# Editing a nanobody against a Novosphingobium Hpt domain

The target was an Hpt domain-containing protein from Novosphingobium.

Target sequence: MAYLGEAIDAHLVRALGDDPELRRELRRAFLDSALAALDLMQRARCDANWRQAAERLKGLAATFHGDELITLADEAIAGVPGDPAIVRRIRRLLDEIDPAA

Starting nanobody, numbered sequentially rather than by an antibody scheme: QVQLVESGGGSVQAGGSLRLSCAASGQTSSIRIIGWFRQAPGKEREGVAALLIMIDFPYYADSVKGRFTVSLDNAKNTVYLQMNSLKPEDTALYYCAAQLEGITSPTDENDYDYWGQGTQVTVSA

The predicted pose of the binder on its target:
Amino acid sequence: MAYLGEAIDAHLVRALGDDPELRRELRRAFLDSALAALDLMQRARCDANWRQAAERLKGLAATFHGDELITLADEAIAGVPGDPAIVRRIRRLLDEIDPAA
Amino acid sequence: QVQLVESGGGSVQAGGSLRLSCAASGQTSSIRIIGWFRQAPGKEREGVAALLIMIDFPYYADSVKGRFTVSLDNAKNTVYLQMNSLKPEDTALYYCAAQLEGITSPTDENDYDYWGQGTQVTVSA
Repeated sequence: MAYLGEAIDAHLVRALGDDPELRRELRRAFLDSALAALDLMQRARCDANWRQAAERLKGLAATFHGDELITLADEAIAGVPGDPAIVRRIRRLLDEIDPAA
Repeated sequence: QVQLVESGGGSVQAGGSLRLSCAASGQTSSIRIIGWFRQAPGKEREGVAALLIMIDFPYYADSVKGRFTVSLDNAKNTVYLQMNSLKPEDTALYYCAAQLEGITSPTDENDYDYWGQGTQVTVSA
């Protein structure tokens, strides 16, 4: 099973070629955006805000072909708004990504 | 299921500026990348710029870096291409295009699913 960071990097190499600096910039931009979306999920005060943030996370994951993150985002969208278990699972997955690597 | 309409083309003297618009309609929430392409007479169509929508991240071909800027207006579902310091070599029919499948090549036209009809840009010496 490929880790999230490895899956994203493999796709970026196929799409953009061997440009490590560009890959690093994109990985950092992805991680920053995904962590911001996860923070919005954690702070959501209503079901609509929870789902909006989870949909954003899904869109980010789809953009970078992060299949495992897409699956977790879908679980968050379909599940109970505010569920701390899905937030912990998503955070663990995002923690695999080293923006400096 | 996505329609793209370019506007803002025209004629300008070298050194001038133009701003192109790419207005998107339909299932716009599925768009991952908007790309700008151009085709000069007798040449192959080439990618000049792209915007990764979800992270607001621009990509530019070397020939336009520092002169062209892409940006997004979410409220209008519109991507702009600001073209400054225009040169006669920039004369071309400009197209916007959309990728819905995530990042593939931002400059490979074969990876774009939907295309506009194009807007003409003419730069005179």

All structures and changes in binding described here were predicted by computation, and none was confirmed by measurement.

1. Changing T to S at position 104, in the binder's CDR3, yielded a binder predicted to be equivalent to the starting design. T104 only grazed the target's A15, and S104 brushed H11 and A15 just as lightly. Serine keeps the hydroxyl of threonine and drops a methyl group, which apparently contributed little here. The starting design remained the baseline.

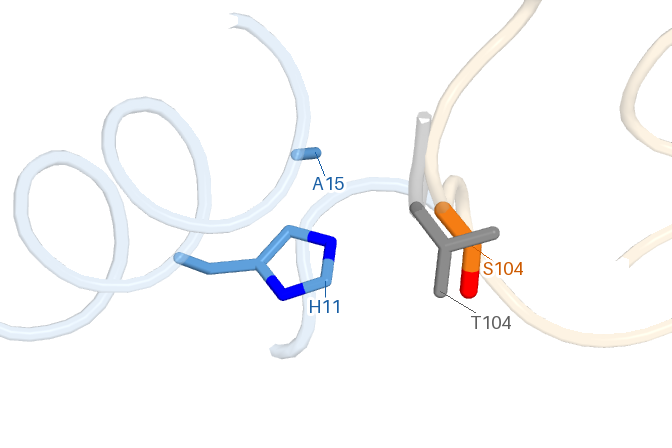
T to S at position 104 near the target's H11 and A15, with the old side chain in gray, the new one in orange and target residues in blue. The close-ups each come from a single predicted structure, whose polar contacts are dashed; the text counts only contacts that most of the models share.

2. Upon the edit of I to V at position 55, in CDR2, the modelled complex formed more readily. Both side chains rested against the target's helical residues A29 and F64, so the contacts alone did not explain the gain. Valine is hydrophobic and branched like isoleucine but one carbon shorter, and it may have fitted the space more comfortably. V55 entered the baseline.

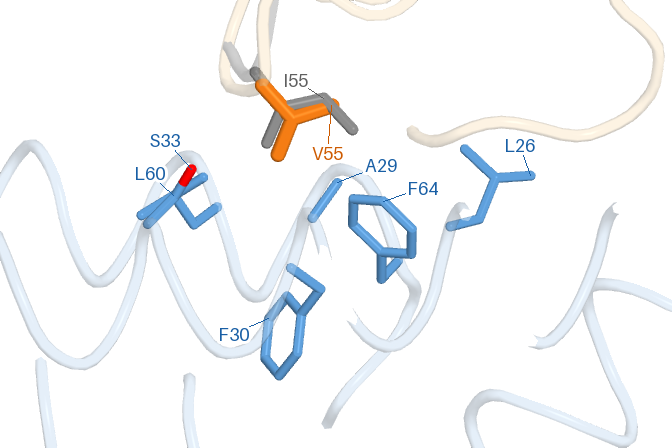
I to V at position 55, among the target's L26, A29, F30, S33, L60 and F64.

3. The variant with V to G at position 55 was expected to bind far less tightly than the baseline. V55 had lain against the target's A29 and F64, whereas the glycine variant could not be placed on the target with any certainty. Removing the side chain presumably left this nonpolar patch uncovered and made CDR2 more flexible. Valine was retained.

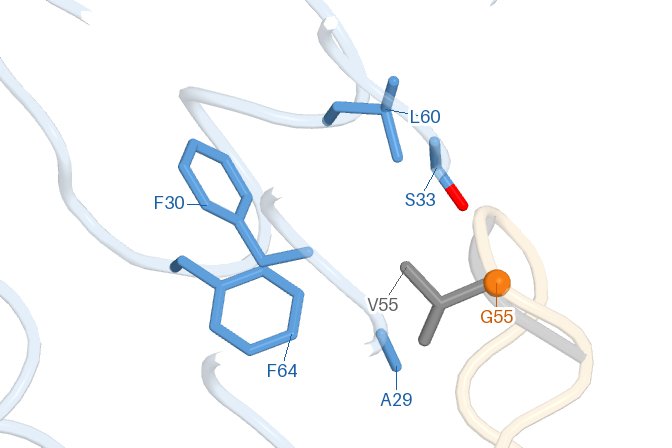
V to G at position 55, with the variant laid onto the earlier design's pose beside the target's A29, F30, S33, L60 and F64.

4. Changing P to L at position 106, in CDR3, appeared to leave the predicted affinity higher. Proline and leucine both leaned on L16 in a target helix. With the partner unchanged, any explanation was tentative: leucine may have covered the nonpolar surface better, or the loop may have settled more easily without the constraint of the proline ring. L106 was carried forward.

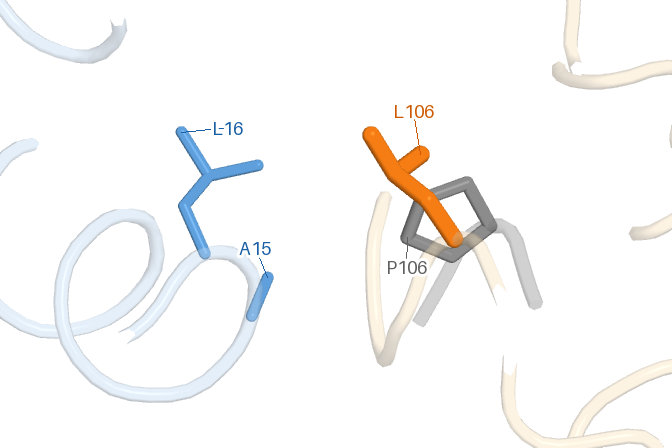
P to L at position 106, next to the target's A15 and L16.

5. For G to L at position 102, in CDR3, the model indicated severely impaired binding. G102 had skimmed the target's A62, T63 and H65, while leucine pressed against A62 and T63. Elsewhere, the binder's R32 gained a hydrogen bond to T63, its L52 reached F64, and its I103 backbone bonded to H11. The added contacts did not account for the decline, which may have come from crowding or from the loss of a backbone shape that glycine adopts easily. The edit was discarded.

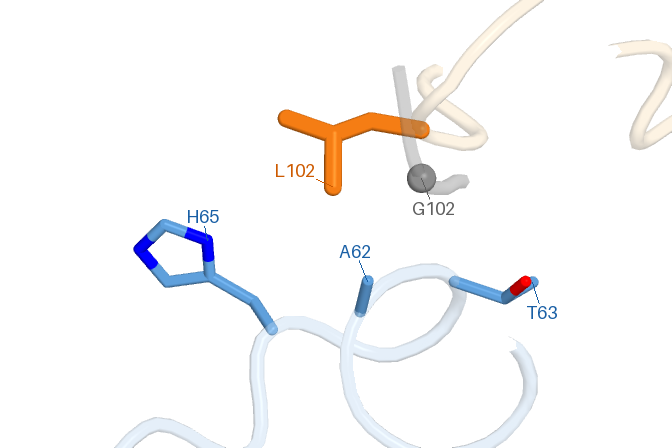
G to L at position 102, beside the target's A62, T63 and H65.

6. With F to W at position 57, in CDR2, the computed binding outlook was neutral. Tryptophan covered the same target residues as phenylalanine, L22, E25 and L26, and added a hydrogen bond to E25. However, the binder's Y59 lost L22, and its I103 traded side-chain contact with T63 and F64 for A15. The gains and losses may have cancelled, and F57 stayed in the baseline.

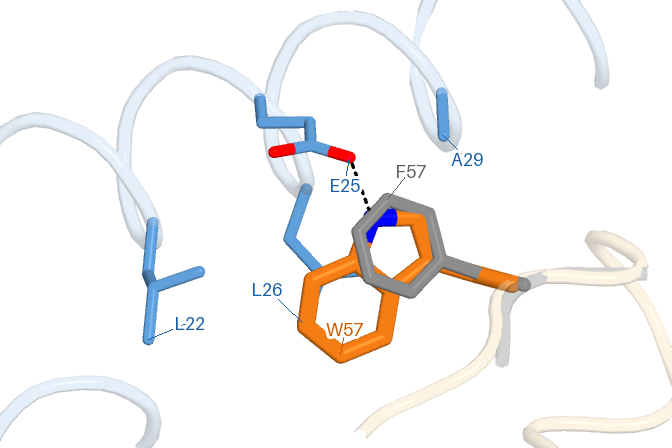
F to W at position 57, with the target's L22, E25, L26 and A29.

7. Changing I to L at position 103, in CDR3, yielded a binder predicted to be tighter. Isoleucine had nestled against the target's T63 and F64, with its backbone hydrogen-bonded to the backbone of T63 and to H65, a loop residue. Leucine kept those bonds, added a backbone bond to H11 and lay against A15 instead. Because leucine branches farther from the main chain, it may have let the loop sit better between these parts of the target. L103 joined the baseline.

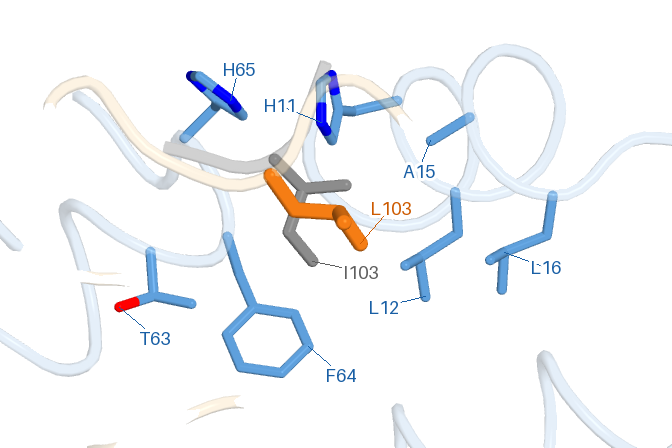
I to L at position 103, surrounded by the target's H11, L12, A15, L16, T63, F64 and H65.

8. Upon the edit of R to Y at position 32, in CDR1, the complex was predicted to form about as readily as before. Arginine had rested on the target's T63, and tyrosine spread over G59 and A62 as well. Neither the positive charge nor the broader aromatic contact seemed decisive at this position. The baseline kept R32.

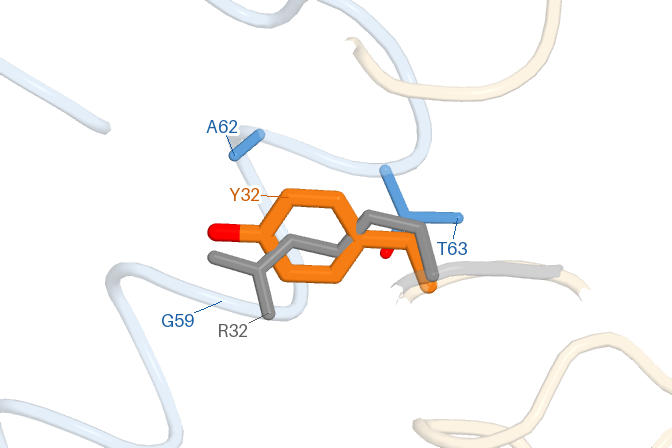
R to Y at position 32, facing the target's G59, A62 and T63.

9. The variant combining R to K at position 32 with L to I at position 52, in CDR2, was expected to bind as well as the baseline. Lysine preserved the positive charge and the contact with the target's T63, and also reached A62. Isoleucine met the target's L26 just as leucine had. Both edits conserved the local chemistry, which was consistent with the unchanged result, and the pair was not adopted.

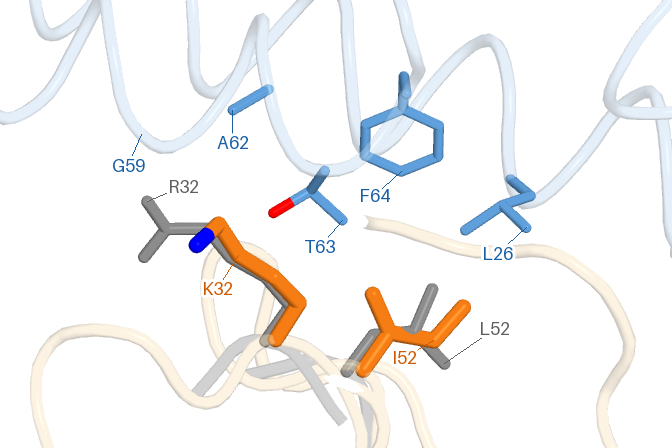
R to K at position 32 and L to I at position 52, with the target's L26, G59, A62, T63 and F64.

10. Pairing L to I at position 52 with T to G at position 104 appeared to raise the predicted affinity. Position 52 remained against the target's L26, while the faint contacts of position 104 shifted from H11 and A15 to R14 and A15. Around them, the binder's Y59 gained L16, L103 gained F64, and L106 moved from L16 to A15. Glycine may have allowed CDR3 to resettle, but neither edit was tested alone, so the credit belonged to the pair. Both entered the baseline.

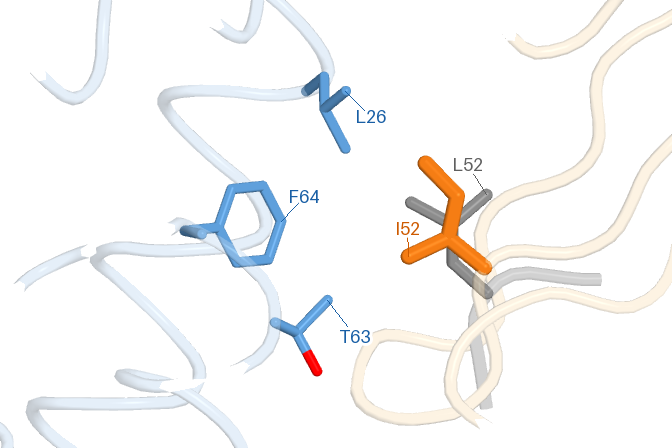
L to I at position 52, near the target's L26, T63 and F64.

11. For G to A at position 102 together with L to A at position 103, the model indicated impaired binding. A102 brushed the target's A62, T63 and H65 as glycine had. A103 kept the backbone bond to T63, lay against that residue and bonded to H11, but gave up A15, F64 and the bond to H65. The binder's L106 regained L16 as Y59 lost it. Reduced hydrophobic coverage was a plausible cause, although the loss of glycine could also have contributed. Neither edit was kept.

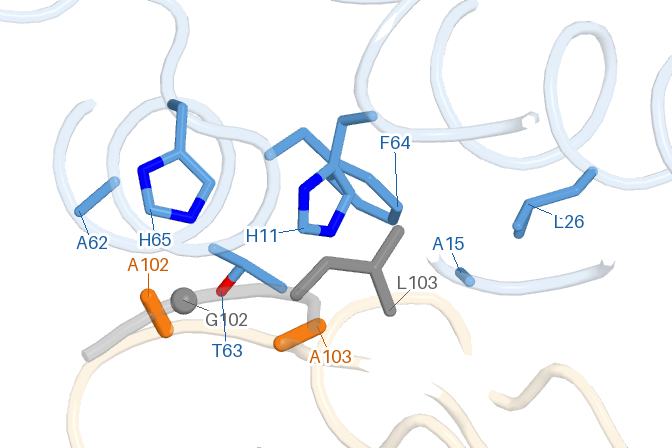
G to A at position 102 and L to A at position 103, with the target's H11, A15, L26, A62, T63, F64 and H65.

12. With F to K at position 57 and L to D at position 106, the computed binding outlook was strongly negative. F57 had covered the target's L22, E25 and L26, and L106 had sat against A15, but no reliable bound arrangement emerged for the variant. Each edit put a charge where a hydrophobic side chain had met largely nonpolar surface, and burying a charge is costly. Either or both could have been responsible, and the baseline stood.

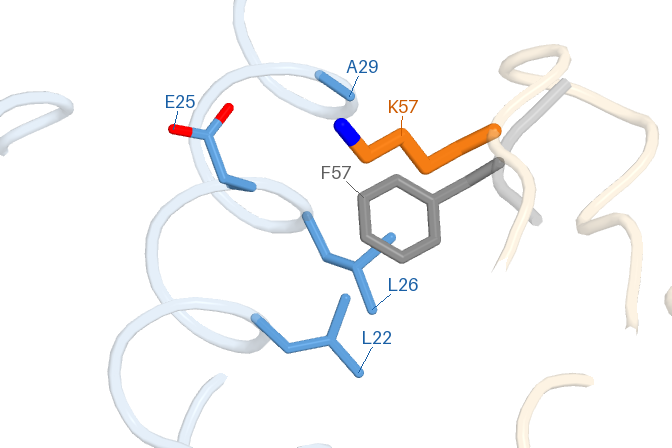
F to K at position 57, by the target's L22, E25, L26 and A29.

13. Changing G to L at position 102 and S to Y at position 105 yielded a binder predicted to be much looser. Leucine leaned on the target's H65 in place of glycine's light contacts, and tyrosine lay against R14, where serine had only grazed R14 and A15. The target's T63 gained a hydrogen bond from the binder's R32 and contact with L103, while the binder's Y59 lost L16. L102 alone had been similarly damaging in round 5, making it the likelier cause, but the effect of Y105 remained unknown. Both edits were dropped.

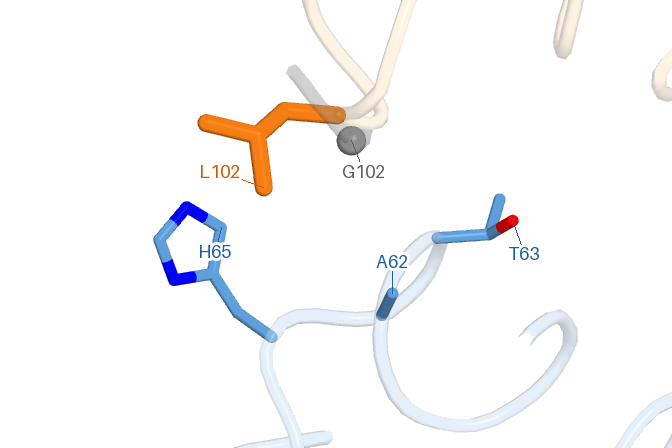
G to L at position 102, shown with the target's A62, T63 and H65.

14. Upon the edit of L to Q at position 103, the modelled complex formed far less readily. Glutamine kept the backbone bond to the target's H65 and rested against that residue, but lost A15, F64 and the backbone bond to T63. The binder's Y59 also parted from L16. Glutamine is close to leucine in size, so its polar amide was probably a poor match for this hydrophobic site. L103 was retained.

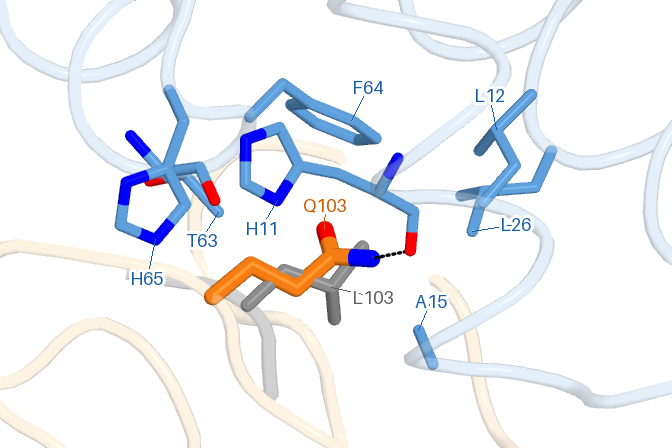
L to Q at position 103, amid the target's H11, L12, A15, L26, T63, F64 and H65.

15. The variant with G to I at position 102 was expected to bind less tightly than the baseline. Isoleucine made only glancing contact with the target's H11, A62, T63 and H65. The binder's R32 and L103 again gained interactions with T63, but M54 no longer lay against R56, Y59 left L16, and L103 lost its backbone bond to H65. As with leucine, a side chain here seemed to disturb the surrounding interface. Glycine stayed.

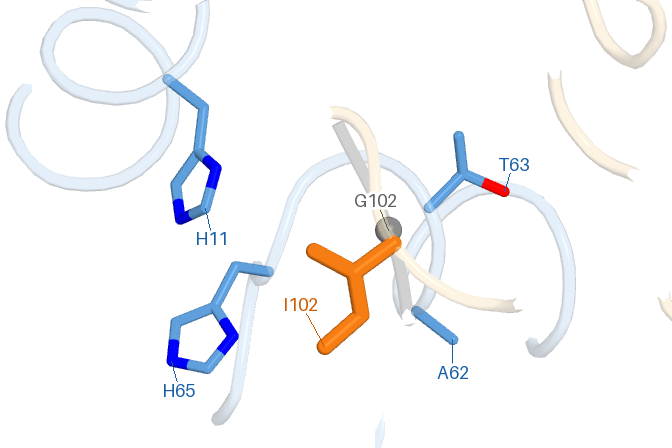
G to I at position 102, near the target's H11, A62, T63 and H65.

16. Changing S to A at position 105 and D to S at position 111, both in CDR3, appeared to leave the predicted affinity where it was. Alanine skimmed the target's R14 and A15 as serine had. D111 had formed a salt bridge with R14, whereas S111 made no lasting contact. The bridge therefore seemed dispensable, perhaps because water competes well for exposed charges. The baseline was unchanged.

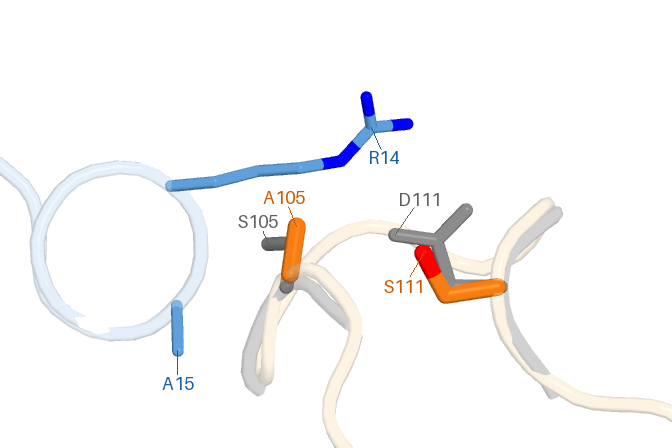
S to A at position 105 and D to S at position 111, with the target's R14 and A15.

17. For V to F at position 55, the model indicated greatly impaired binding. Beyond valine's partners A29 and F64, the ring reached the target's L26, F30, S33, L60 and T63. Meanwhile the binder's L103 lost its bond to H65, and L106 replaced Y59 against L16. The ring may have been too large to fit without displacing the rest of the binder. Together with rounds 2 and 3, this suggested a pocket suited to a small hydrophobic side chain, and V55 was kept.

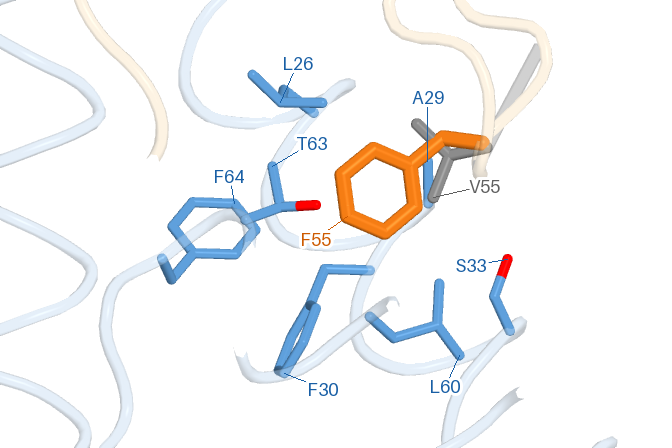
V to F at position 55, among the target's L26, A29, F30, S33, L60, T63 and F64.

18. With E to Q at position 101, in CDR3, and D to Y at position 111, the computed binding outlook was neutral. Glutamine, like glutamate, only brushed the target's H65. Tyrosine lay against R14 in place of the salt bridge. Removing both negative charges had little net effect, which agreed with round 16, and the pair was not carried forward.

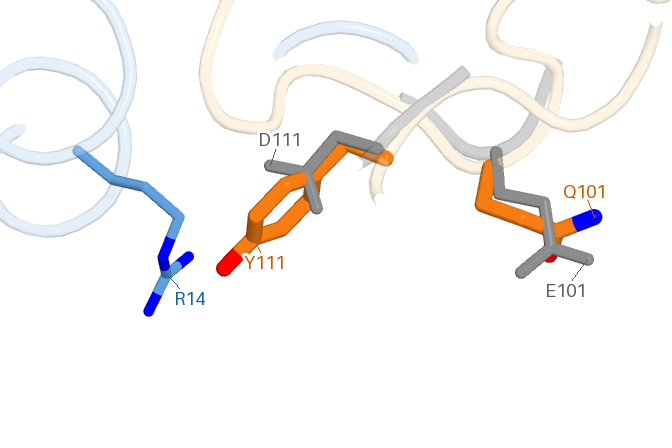
E to Q at position 101 and D to Y at position 111, with the target's R14.

The best design was the baseline established in round 10, carrying I52, V55, L103, G104 and L106. It was predicted to bind far better than the starting nanobody, and its interface was modelled with confidence.

Final sequence: QVQLVESGGGSVQAGGSLRLSCAASGQTSSIRIIGWFRQAPGKEREGVAALIIMVDFPYYADSVKGRFTVSLDNAKNTVYLQMNSLKPEDTALYYCAAQLEGLGSLTDENDYDYWGQGTQVTVSA

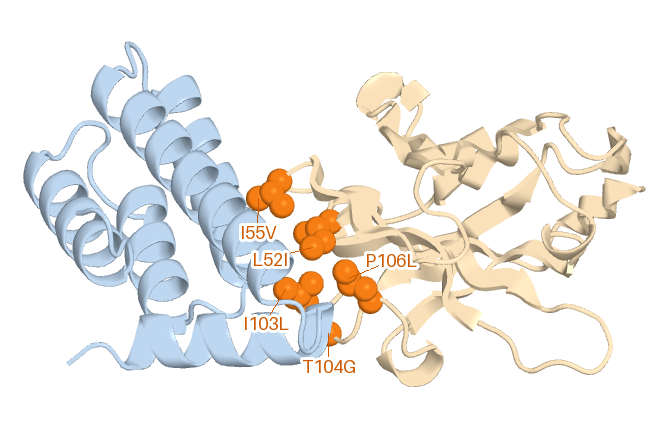
The whole final complex, with the target in pale blue, the binder in pale orange and the side chains that differ from the start as orange spheres.

For this target, the predictions favored well-fitted hydrophobic side chains in CDR2 and CDR3. In CDR2, valine at position 55 suited the target's A29 and F64, and an aromatic ring at position 57 suited L22, E25 and L26. They were accompanied by the binder's I52 against L26, M54 against R56, G59 and L60 with a backbone bond to R56, and Y59 against L16 and L22, although the last two were never varied.

In CDR3, the predictions favored leucine at position 103, reaching the target's A15 and F64 while its backbone bonded to T63 and H65, and leucine at position 106, near A15 and L16. Glycine was preferred at position 102 and, in combination with I52, at position 104. Positions 32, 101 and 111 tolerated the edits tried.

The predictions argued against glycine or a bulky ring at position 55, a polar side chain at position 103, larger residues at position 102, and charges placed at positions 57 and 106 together. Additional contacts did not reliably improve predicted binding, particularly when they came at the expense of those already in place.